Researcher: The target is a DUF3846 domain-containing protein from Betaproteobacteria.

Target sequence: MLATILYPGGKAESQELPDDEGQRLRLLQDLVGGHLEVVPVPGAQYLVAWEGAKGTTHVVNKAATAMAREAESIPPSDYLAGTVLVVPQGALR

Starting antibody Fv, with heavy (HC) and light (LC) chains each numbered sequentially: VH: QVQLQQSGPRLVRPSQTLSLTCAISGDSVSGRVTEWSWIRQSPSRGLEWLGRTFYVLKWIDDYAVSVKSRITVNPDTSRNQFTLQLNSVTPEDTALYYCARIDSRREESSNYFDYWGQGTLVTVSS VL: QSALTQPASVSGSPGQSITISCTGTSSDVGFDNFVSWYQQHPDKAPKVLLYEVSKRPSGVSSRFSGSKSGNTASLTISGLQAEDQADYHCSSWATNGTDVFGGGTKLTVL

A model of the two together, with the target as the first chain:
Amino acid sequence: MLATILYPGGKAESQELPDDEGQRLRLLQDLVGGHLEVVPVPGAQYLVAWEGAKGTTHVVNKAATAMAREAESIPPSDYLAGTVLVVPQGALR
Amino acid sequence: QVQLQQSGPRLVRPSQTLSLTCAISGDSVSGRVTEWSWIRQSPSRGLEWLGRTFYVLKWIDDYAVSVKSRITVNPDTSRNQFTLQLNSVTPEDTALYYCARIDSRREESSNYFDYWGQGTLVTVSS
Amino acid sequence: QSALTQPASVSGSPGQSITISCTGTSSDVGFDNFVSWYQQHPDKAPKVLLYEVSKRPSGVSSRFSGSKSGNTASLTISGLQAEDQADYHCSSWATNGTDVFGGGTKLTVL
Repeated sequence: MLATILYPGGKAESQELPDDEGQRLRLLQDLVGGHLEVVPVPGAQYLVAWEGAKGTTHVVNKAATAMAREAESIPPSDYLAGTVLVVPQGALR
Repeated sequence: QVQLQQSGPRLVRPSQTLSLTCAISGDSVSGRVTEWSWIRQSPSRGLEWLGRTFYVLKWIDDYAVSVKSRITVNPDTSRNQFTLQLNSVTPEDTALYYCARIDSRREESSNYFDYWGQGTLVTVSS
Repeated sequence: QSALTQPASVSGSPGQSITISCTGTSSDVGFDNFVSWYQQHPDKAPKVLLYEVSKRPSGVSSRFSGSKSGNTASLTISGLQAEDQADYHCSSWATNGTDVFGGGTKLTVL
């Protein structure tokens, strides 16, 4: 099961996810930095971010924000920040 | 070594469509999150960002509000290039046009235009 | 009109320090750290001097430094040299997903 990591500076990397749901959730939380915020996007996928990432001290994730806005899953005035992952919807329960 | 080579007409009549091409060597137009932009420069307006296209999991386009109704930026993966199409031009569209890249990879991954084309002076005149 | 406000011109003598301001809004310069600065000599494309407000790409002199407070970013050139005579442009990513530039500043070295 593959995810894409979108770093806030624009770098993108592939990430293999564990089949075990507990291990998978811990890995997602470690990569984003805490409890998950989930935004649906096309192709049966989610954008997954740290729920506490937004604020004056966190870097906007331009690529993830553009994807979420294009999908109309967040308002035009909203944004995603920090490290964001693109995951198949089956990666989350 | 990334290089951006521009081509297109230097004279366009009012009401016509301005079309420019930016050919890319040393990189791929479909490179992940790499942004491909058109920017123009005139004495009265300075530098003006017009729009971009970039690929994440699909092609995404952003356009400046001032030209949004008239502009299209298109990638061409088969020729490894991207184009500017600006419809219904007026003499106020006379400018030096640049294509430029933002690379979102490596340790320098931030929002700046690191490679620019050579520039194309386009005159819109009868 | 440019989206970001810069002084039209500034001047200085060799060895002095000068500062160029770039004022935007809370939706661009004031929103995040996506401010960049470009130097442009006559008949040449702009060349990046600073990104992320204050970071220098490889090969850019440490005489160029940057800062930001609120909605205003600043470029400082210390130890001014004749070759610094050029146009200087600021830019920022804006929250609506676009990029915006300042009107440019002509620096004259006297």

Modeller: All structures and effects on binding here are computed predictions, not measurements.

Researcher: HC R32 rests against target A12, and LC G97 grazes target R69. Does HC R32G with LC G97A help, hurt or do neither?

Modeller: It is predicted to hurt, so the starting design remains the baseline. The alanine still only grazes R69, while the glycine loses A12. That lost packing may be the cost, though the mutations are not separated.

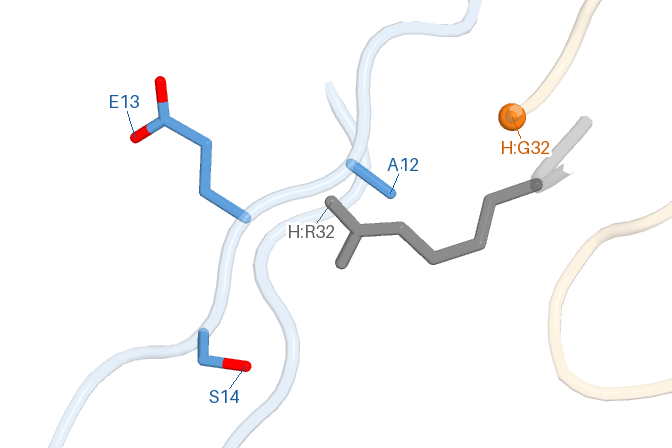
HC R32G near target A12, E13 and S14, with the old side chain gray, the new orange and the target blue. In every panel, a dashed line is a polar contact in that particular model; the description keeps to bonds found in a majority of the models.

Researcher: LC T95 hydrogen-bonds to target R69 through its backbone. How does LC T95S compare with the baseline?

Modeller: It probably matches it and is not adopted. Serine keeps the bond, which needs no side-chain methyl group.

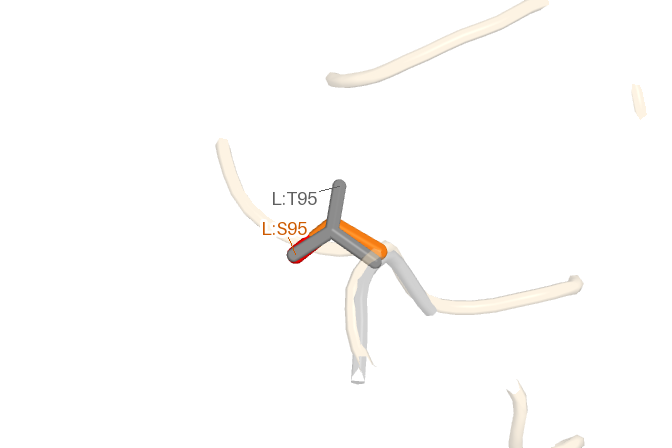
The site of LC T95S.

Researcher: HC R105 brushes target K11, and HC E108 has no stable contact. Is HC R105D/E108D likely to reinforce the interaction?

Modeller: Yes, the prediction improves, and this becomes the baseline. HC D105 still brushes K11, but HC D108 gains a backbone hydrogen bond with target G9. HC R106 now packs against G9 and bonds backbone to backbone with target G10 and K11, suggesting a better-seated CDR-H3 loop.

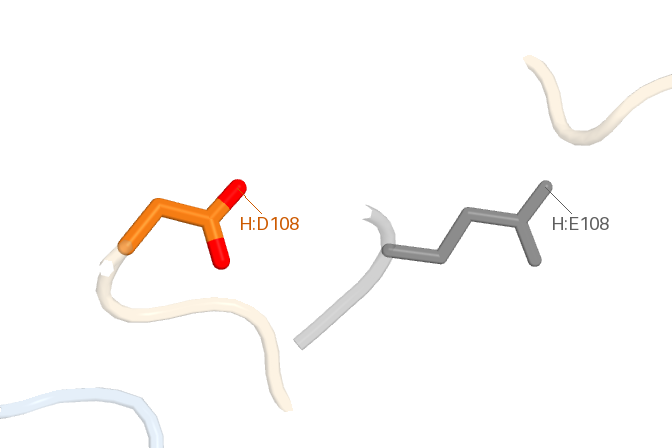
HC E108D, with the old binder overlaid on the new pose.

Researcher: LC W93 lies against target V60 and K62. Does the LC W93Y mutant bind more tightly?

Modeller: No, less tightly in the prediction. Tyrosine keeps both contacts, but the heavy chain's contacts shift, with some gained and others lost, including HC L57 on target M67. The smaller ring may alter how the antibody sits.

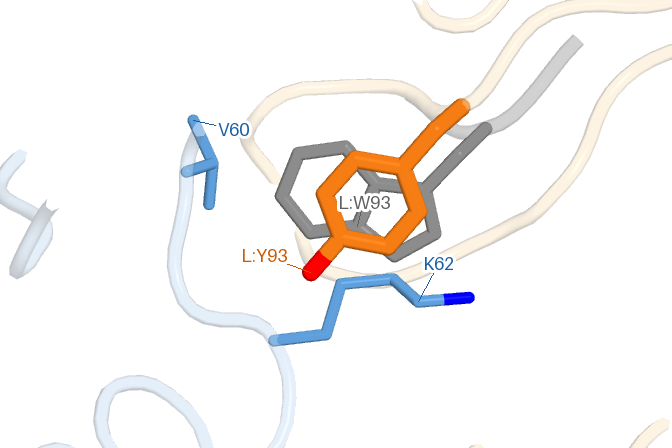
LC W93Y beside target V60 and K62.

Researcher: HC R106 lies along target G9, G10 and K11. Does HC R106E lose or gain affinity?

Modeller: It loses predicted affinity. Glutamate holds no lasting contact, so the backbone bonds disappear. Another negative charge among HC D105, E107 and D108 may distort the loop.

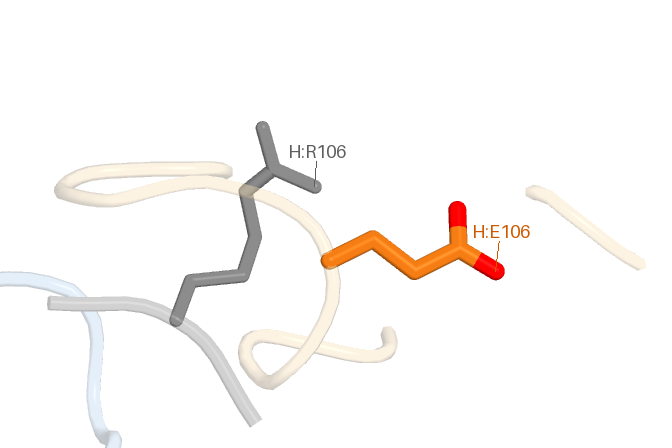
HC R106E, with the old binder overlaid on the new pose.

Researcher: HC V56 touches target L6 and M67, and LC W93 touches target V60 and K62. Is HC V56L with LC W93Y worth keeping?

Modeller: Yes, modelled binding improves, and both enter the baseline. Leucine adds target A63 to valine's contacts, while tyrosine packs only against K62. Since LC W93Y alone is unfavorable, the gain points to leucine, probably filling a hydrophobic patch more completely.

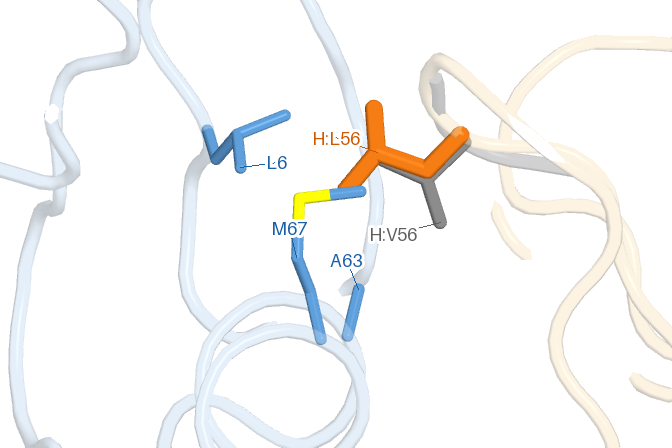
HC V56L beside target L6, A63 and M67.

Researcher: HC K58 forms a salt bridge with target E70. Is HC K58Q helpful, harmful or neutral?

Modeller: Neutral in the prediction, so lysine stays. Glutamine only skims target P42 and E70. The bridge may contribute little here, as is common when water competes for the charges.

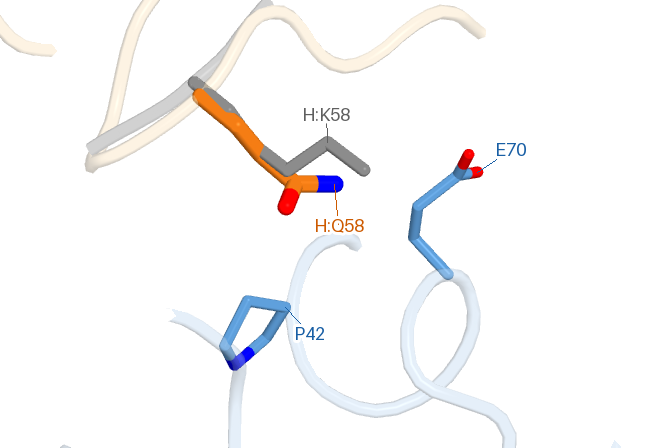
HC K58Q near target P42 and E70.

Researcher: HC R32 touches target A12, and HC V33 target G10 and A63. HC E107 packs against target Y7 and salt-bridges to target K11, close to the like charge of target E13. How does HC R32L/V33G/E107K compare?

Modeller: It probably underperforms the baseline. Leucine keeps A12, and lysine trades the K11 bridge for one with E13, adding a backbone bond to target G9. Glycine scarcely reaches G10, and HC F54 and I60 lose target A66. Lost packing may outweigh the new bonds, but no single mutation can be blamed.

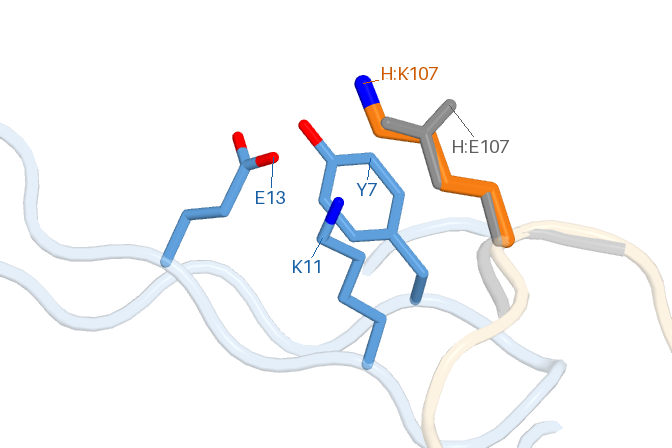
HC E107K beside target Y7, K11 and E13.

Researcher: LC T95 still has its backbone bond to target R69. Is LC T95S likely to reinforce the interaction in the present baseline?

Modeller: Yes, it is predicted to, and it is carried forward. The R69 bond persists, and HC R106 regains its backbone bond with target G10. The local contacts do not explain why this previously neutral mutation now helps.

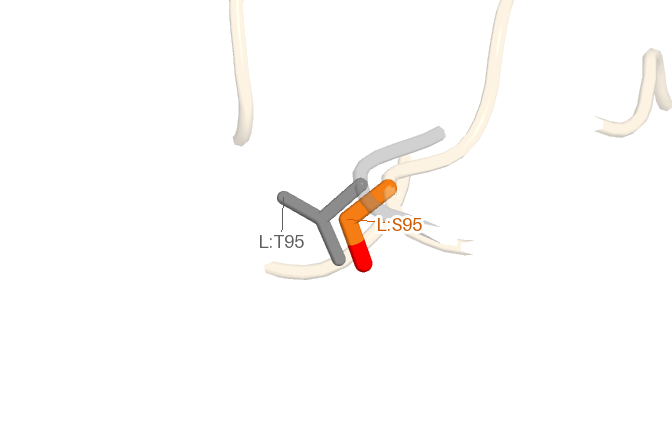
The site of LC T95S.

Researcher: HC R32 now hydrogen-bonds to target T4. Does the HC R32L mutant bind more tightly?

Modeller: Yes, tighter binding is predicted, making it the baseline. Leucine settles against target A12, while HC L57 gains target V41 and HC K58 gains target M67. Nonpolar packing seems to suit this spot better than a flexible arginine's hydrogen bond.

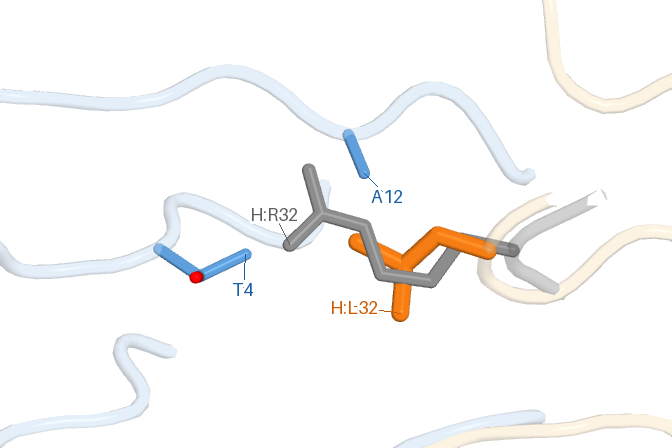
HC R32L near target T4 and A12.

Researcher: HC S104 lightly touches target G10, K11 and A12. Does HC S104N gain or lose affinity?

Modeller: It is expected to lose affinity. Asparagine packs against G10 and makes a backbone bond with K11, but HC L57 loses target V41, and HC K58 loses packing on target M67 and E70. Accommodating the larger residue may pull CDR-H2 out of position.

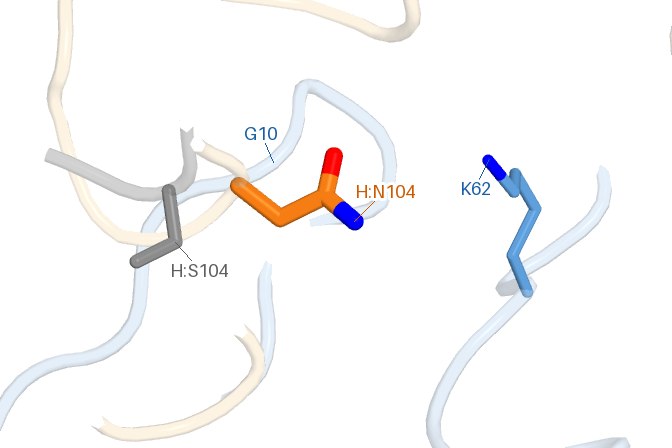
HC S104N near target G10 and K62.

Researcher: HC N111 packs against and hydrogen-bonds to target K62. LC D32 touches target V59 and V60 and bonds to the V60 backbone. Is HC N111T with LC D32Y worth adopting?

Modeller: No, predicted binding declines sharply. Threonine makes no stable contact, and tyrosine lies against target V60 and Y79 without the hydrogen bond. Losing polar anchors on both chains probably costs far more than the ring returns.

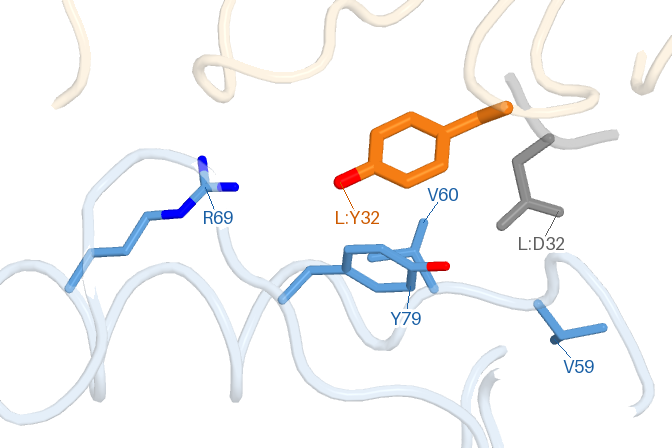
LC D32Y near target V59, V60, R69 and Y79.

Researcher: HC R106 now only grazes target K11, HC S110 shares a backbone bond with target G9, and HC D114 has no persistent contact. Does HC R106S/S110P/D114A help, hurt or do neither?

Modeller: It helps in the prediction, and all three join the baseline. HC S106 skims G9 and K11, HC A114 has no stable contact, and proline exchanges the G9 bond for packing against target V59. Proline may also stiffen the loop, though its share of the gain is unknown.

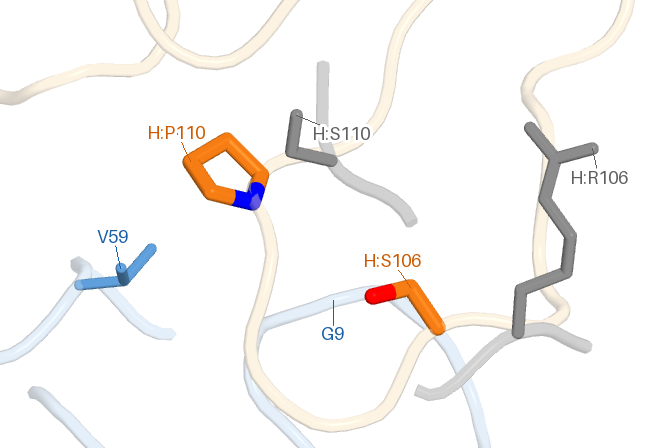
HC R106S/S110P near target G9 and V59, with the old binder overlaid on the new pose.

Researcher: HC K58 touches target M67 and bridges to target E70, while LC D32 holds target V59 and V60. How does HC K58H with LC D32L compare?

Modeller: It probably falls short of the baseline. Histidine hydrogen-bonds to E70 but leaves M67. Leucine touches target H58 and V60 but cannot make aspartate's bond to the V60 backbone. Since HC K58Q is tolerated in an earlier baseline, the lost aspartate is a plausible but unproven cause.

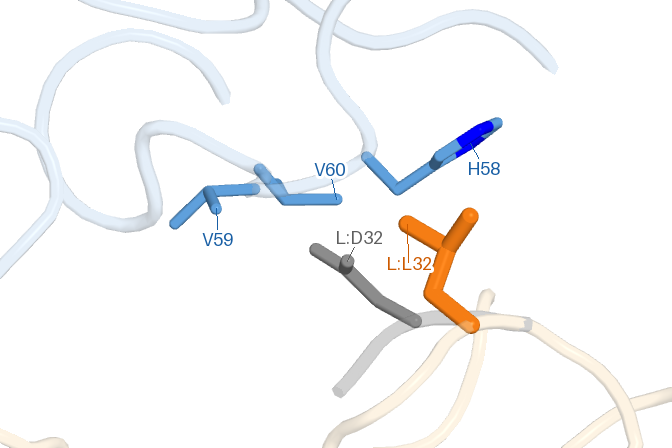
LC D32L beside target H58, V59 and V60.

Researcher: HC S106 skims target G9 and K11, and LC Y93 now packs against target V60 and K62. Is HC S106T with LC Y93N likely to reinforce binding?

Modeller: No, it is predicted to undermine it. Threonine bonds to the backbone of G9 and K11, and LC D99 gains a salt bridge with K62, but asparagine loses V60. The new polar contacts apparently cannot replace the aromatic ring.

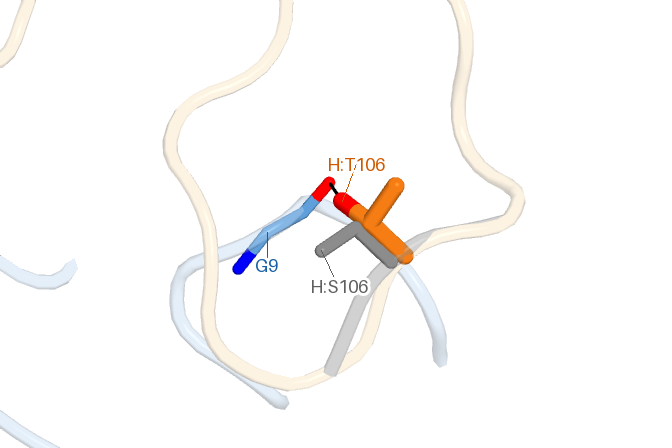
HC S106T beside target G9.

Researcher: HC E35 salt-bridges to target K62, and HC L56 sits against target L6, A63 and M67. Does the HC E35Q/L56M mutant bind more tightly?

Modeller: No, computed binding is far weaker. Glutamine only brushes K62 and A63. Methionine keeps L6 and M67 and reaches target T4 and V86, but loses A63. Removing the charge partner of K62 is a likely cause, although methionine may contribute.

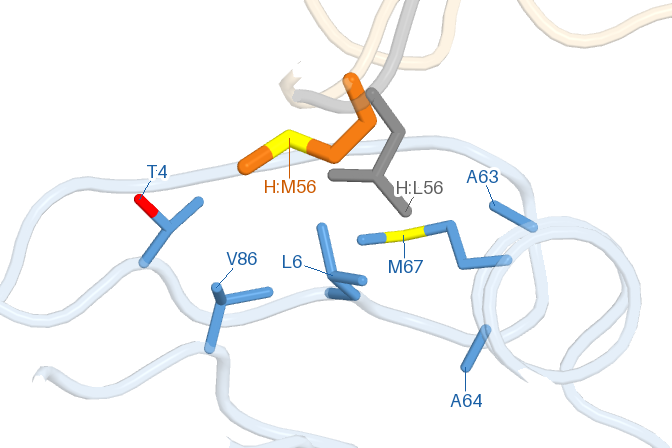
HC L56M among target T4, L6, A63, A64, M67 and V86.

Researcher: LC F34 covers target V59, V60 and K62, and LC Y93 also touches the latter two. Would LC F34K/Y93D be worth keeping?

Modeller: No, modelled binding declines. Lysine touches V59 and bonds to the V60 backbone, while aspartate has no lasting contact. LC D99 gains a bridge to K62, but HC N111 and LC D32 lose their hydrogen bonds to K62 and V60, respectively. Charged groups probably cover the valines and the lysine's nonpolar stem less well than rings do.

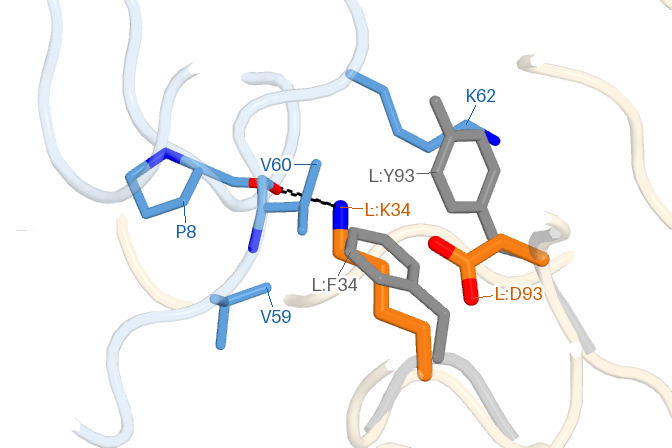
LC F34K/Y93D near target P8, V59, V60 and K62.

Researcher: Which design is best overall?

Modeller: The one carrying HC R32L/V56L/R105D/R106S/E108D/S110P/D114A and LC W93Y/T95S. It is predicted to bind far better than the start, with a confidently modelled interface.

Its sequence: VH: QVQLQQSGPRLVRPSQTLSLTCAISGDSVSGLVTEWSWIRQSPSRGLEWLGRTFYLLKWIDDYAVSVKSRITVNPDTSRNQFTLQLNSVTPEDTALYYCARIDSDSEDSPNYFAYWGQGTLVTVSS VL: QSALTQPASVSGSPGQSITISCTGTSSDVGFDNFVSWYQQHPDKAPKVLLYEVSKRPSGVSSRFSGSKSGNTASLTISGLQAEDQADYHCSSYASNGTDVFGGGTKLTVL

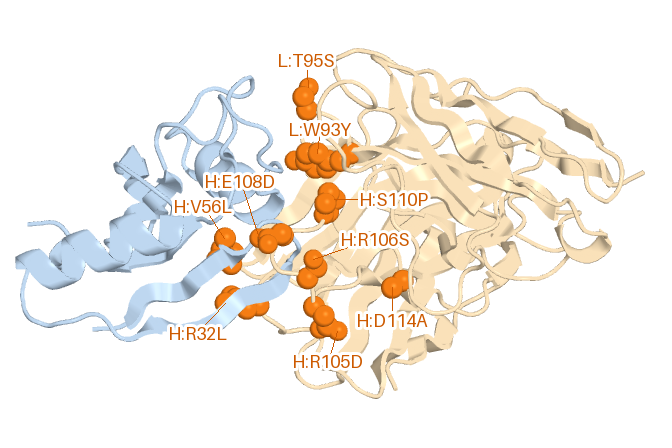
The final complex, with the target pale blue, the binder pale orange and side chains that differ from the start as orange spheres.

Researcher: What does this target want from a binder?

Modeller: The predictions favor surrounding target K62 with an acid at HC 35 and a hydrogen-bonding asparagine at HC 111. Aromatic rings at LC 34 and 93 cover target V60 and K62, while LC D32 bonds to the V60 backbone. Much of this evidence comes from paired mutations, so individual contributions remain uncertain.

They also favor leucine at HC 56 against target L6, A63 and M67, flanked by the hydrophobic HC V33, F54, L57 and I60, and leucine at HC 32 against target A12. In the preferred CDR-H3, HC E107 engages target G9 and K11, and HC P110 meets target V59. Serine at LC 95 helps only in some backgrounds.

The predictions disfavor glutamate at HC 106, asparagine at HC 104, and mutants that put glycine at HC 32 or 33, remove the light-chain rings at 34 or 93, or strip away the polar partners of target V60 and K62, even when new contacts appear elsewhere.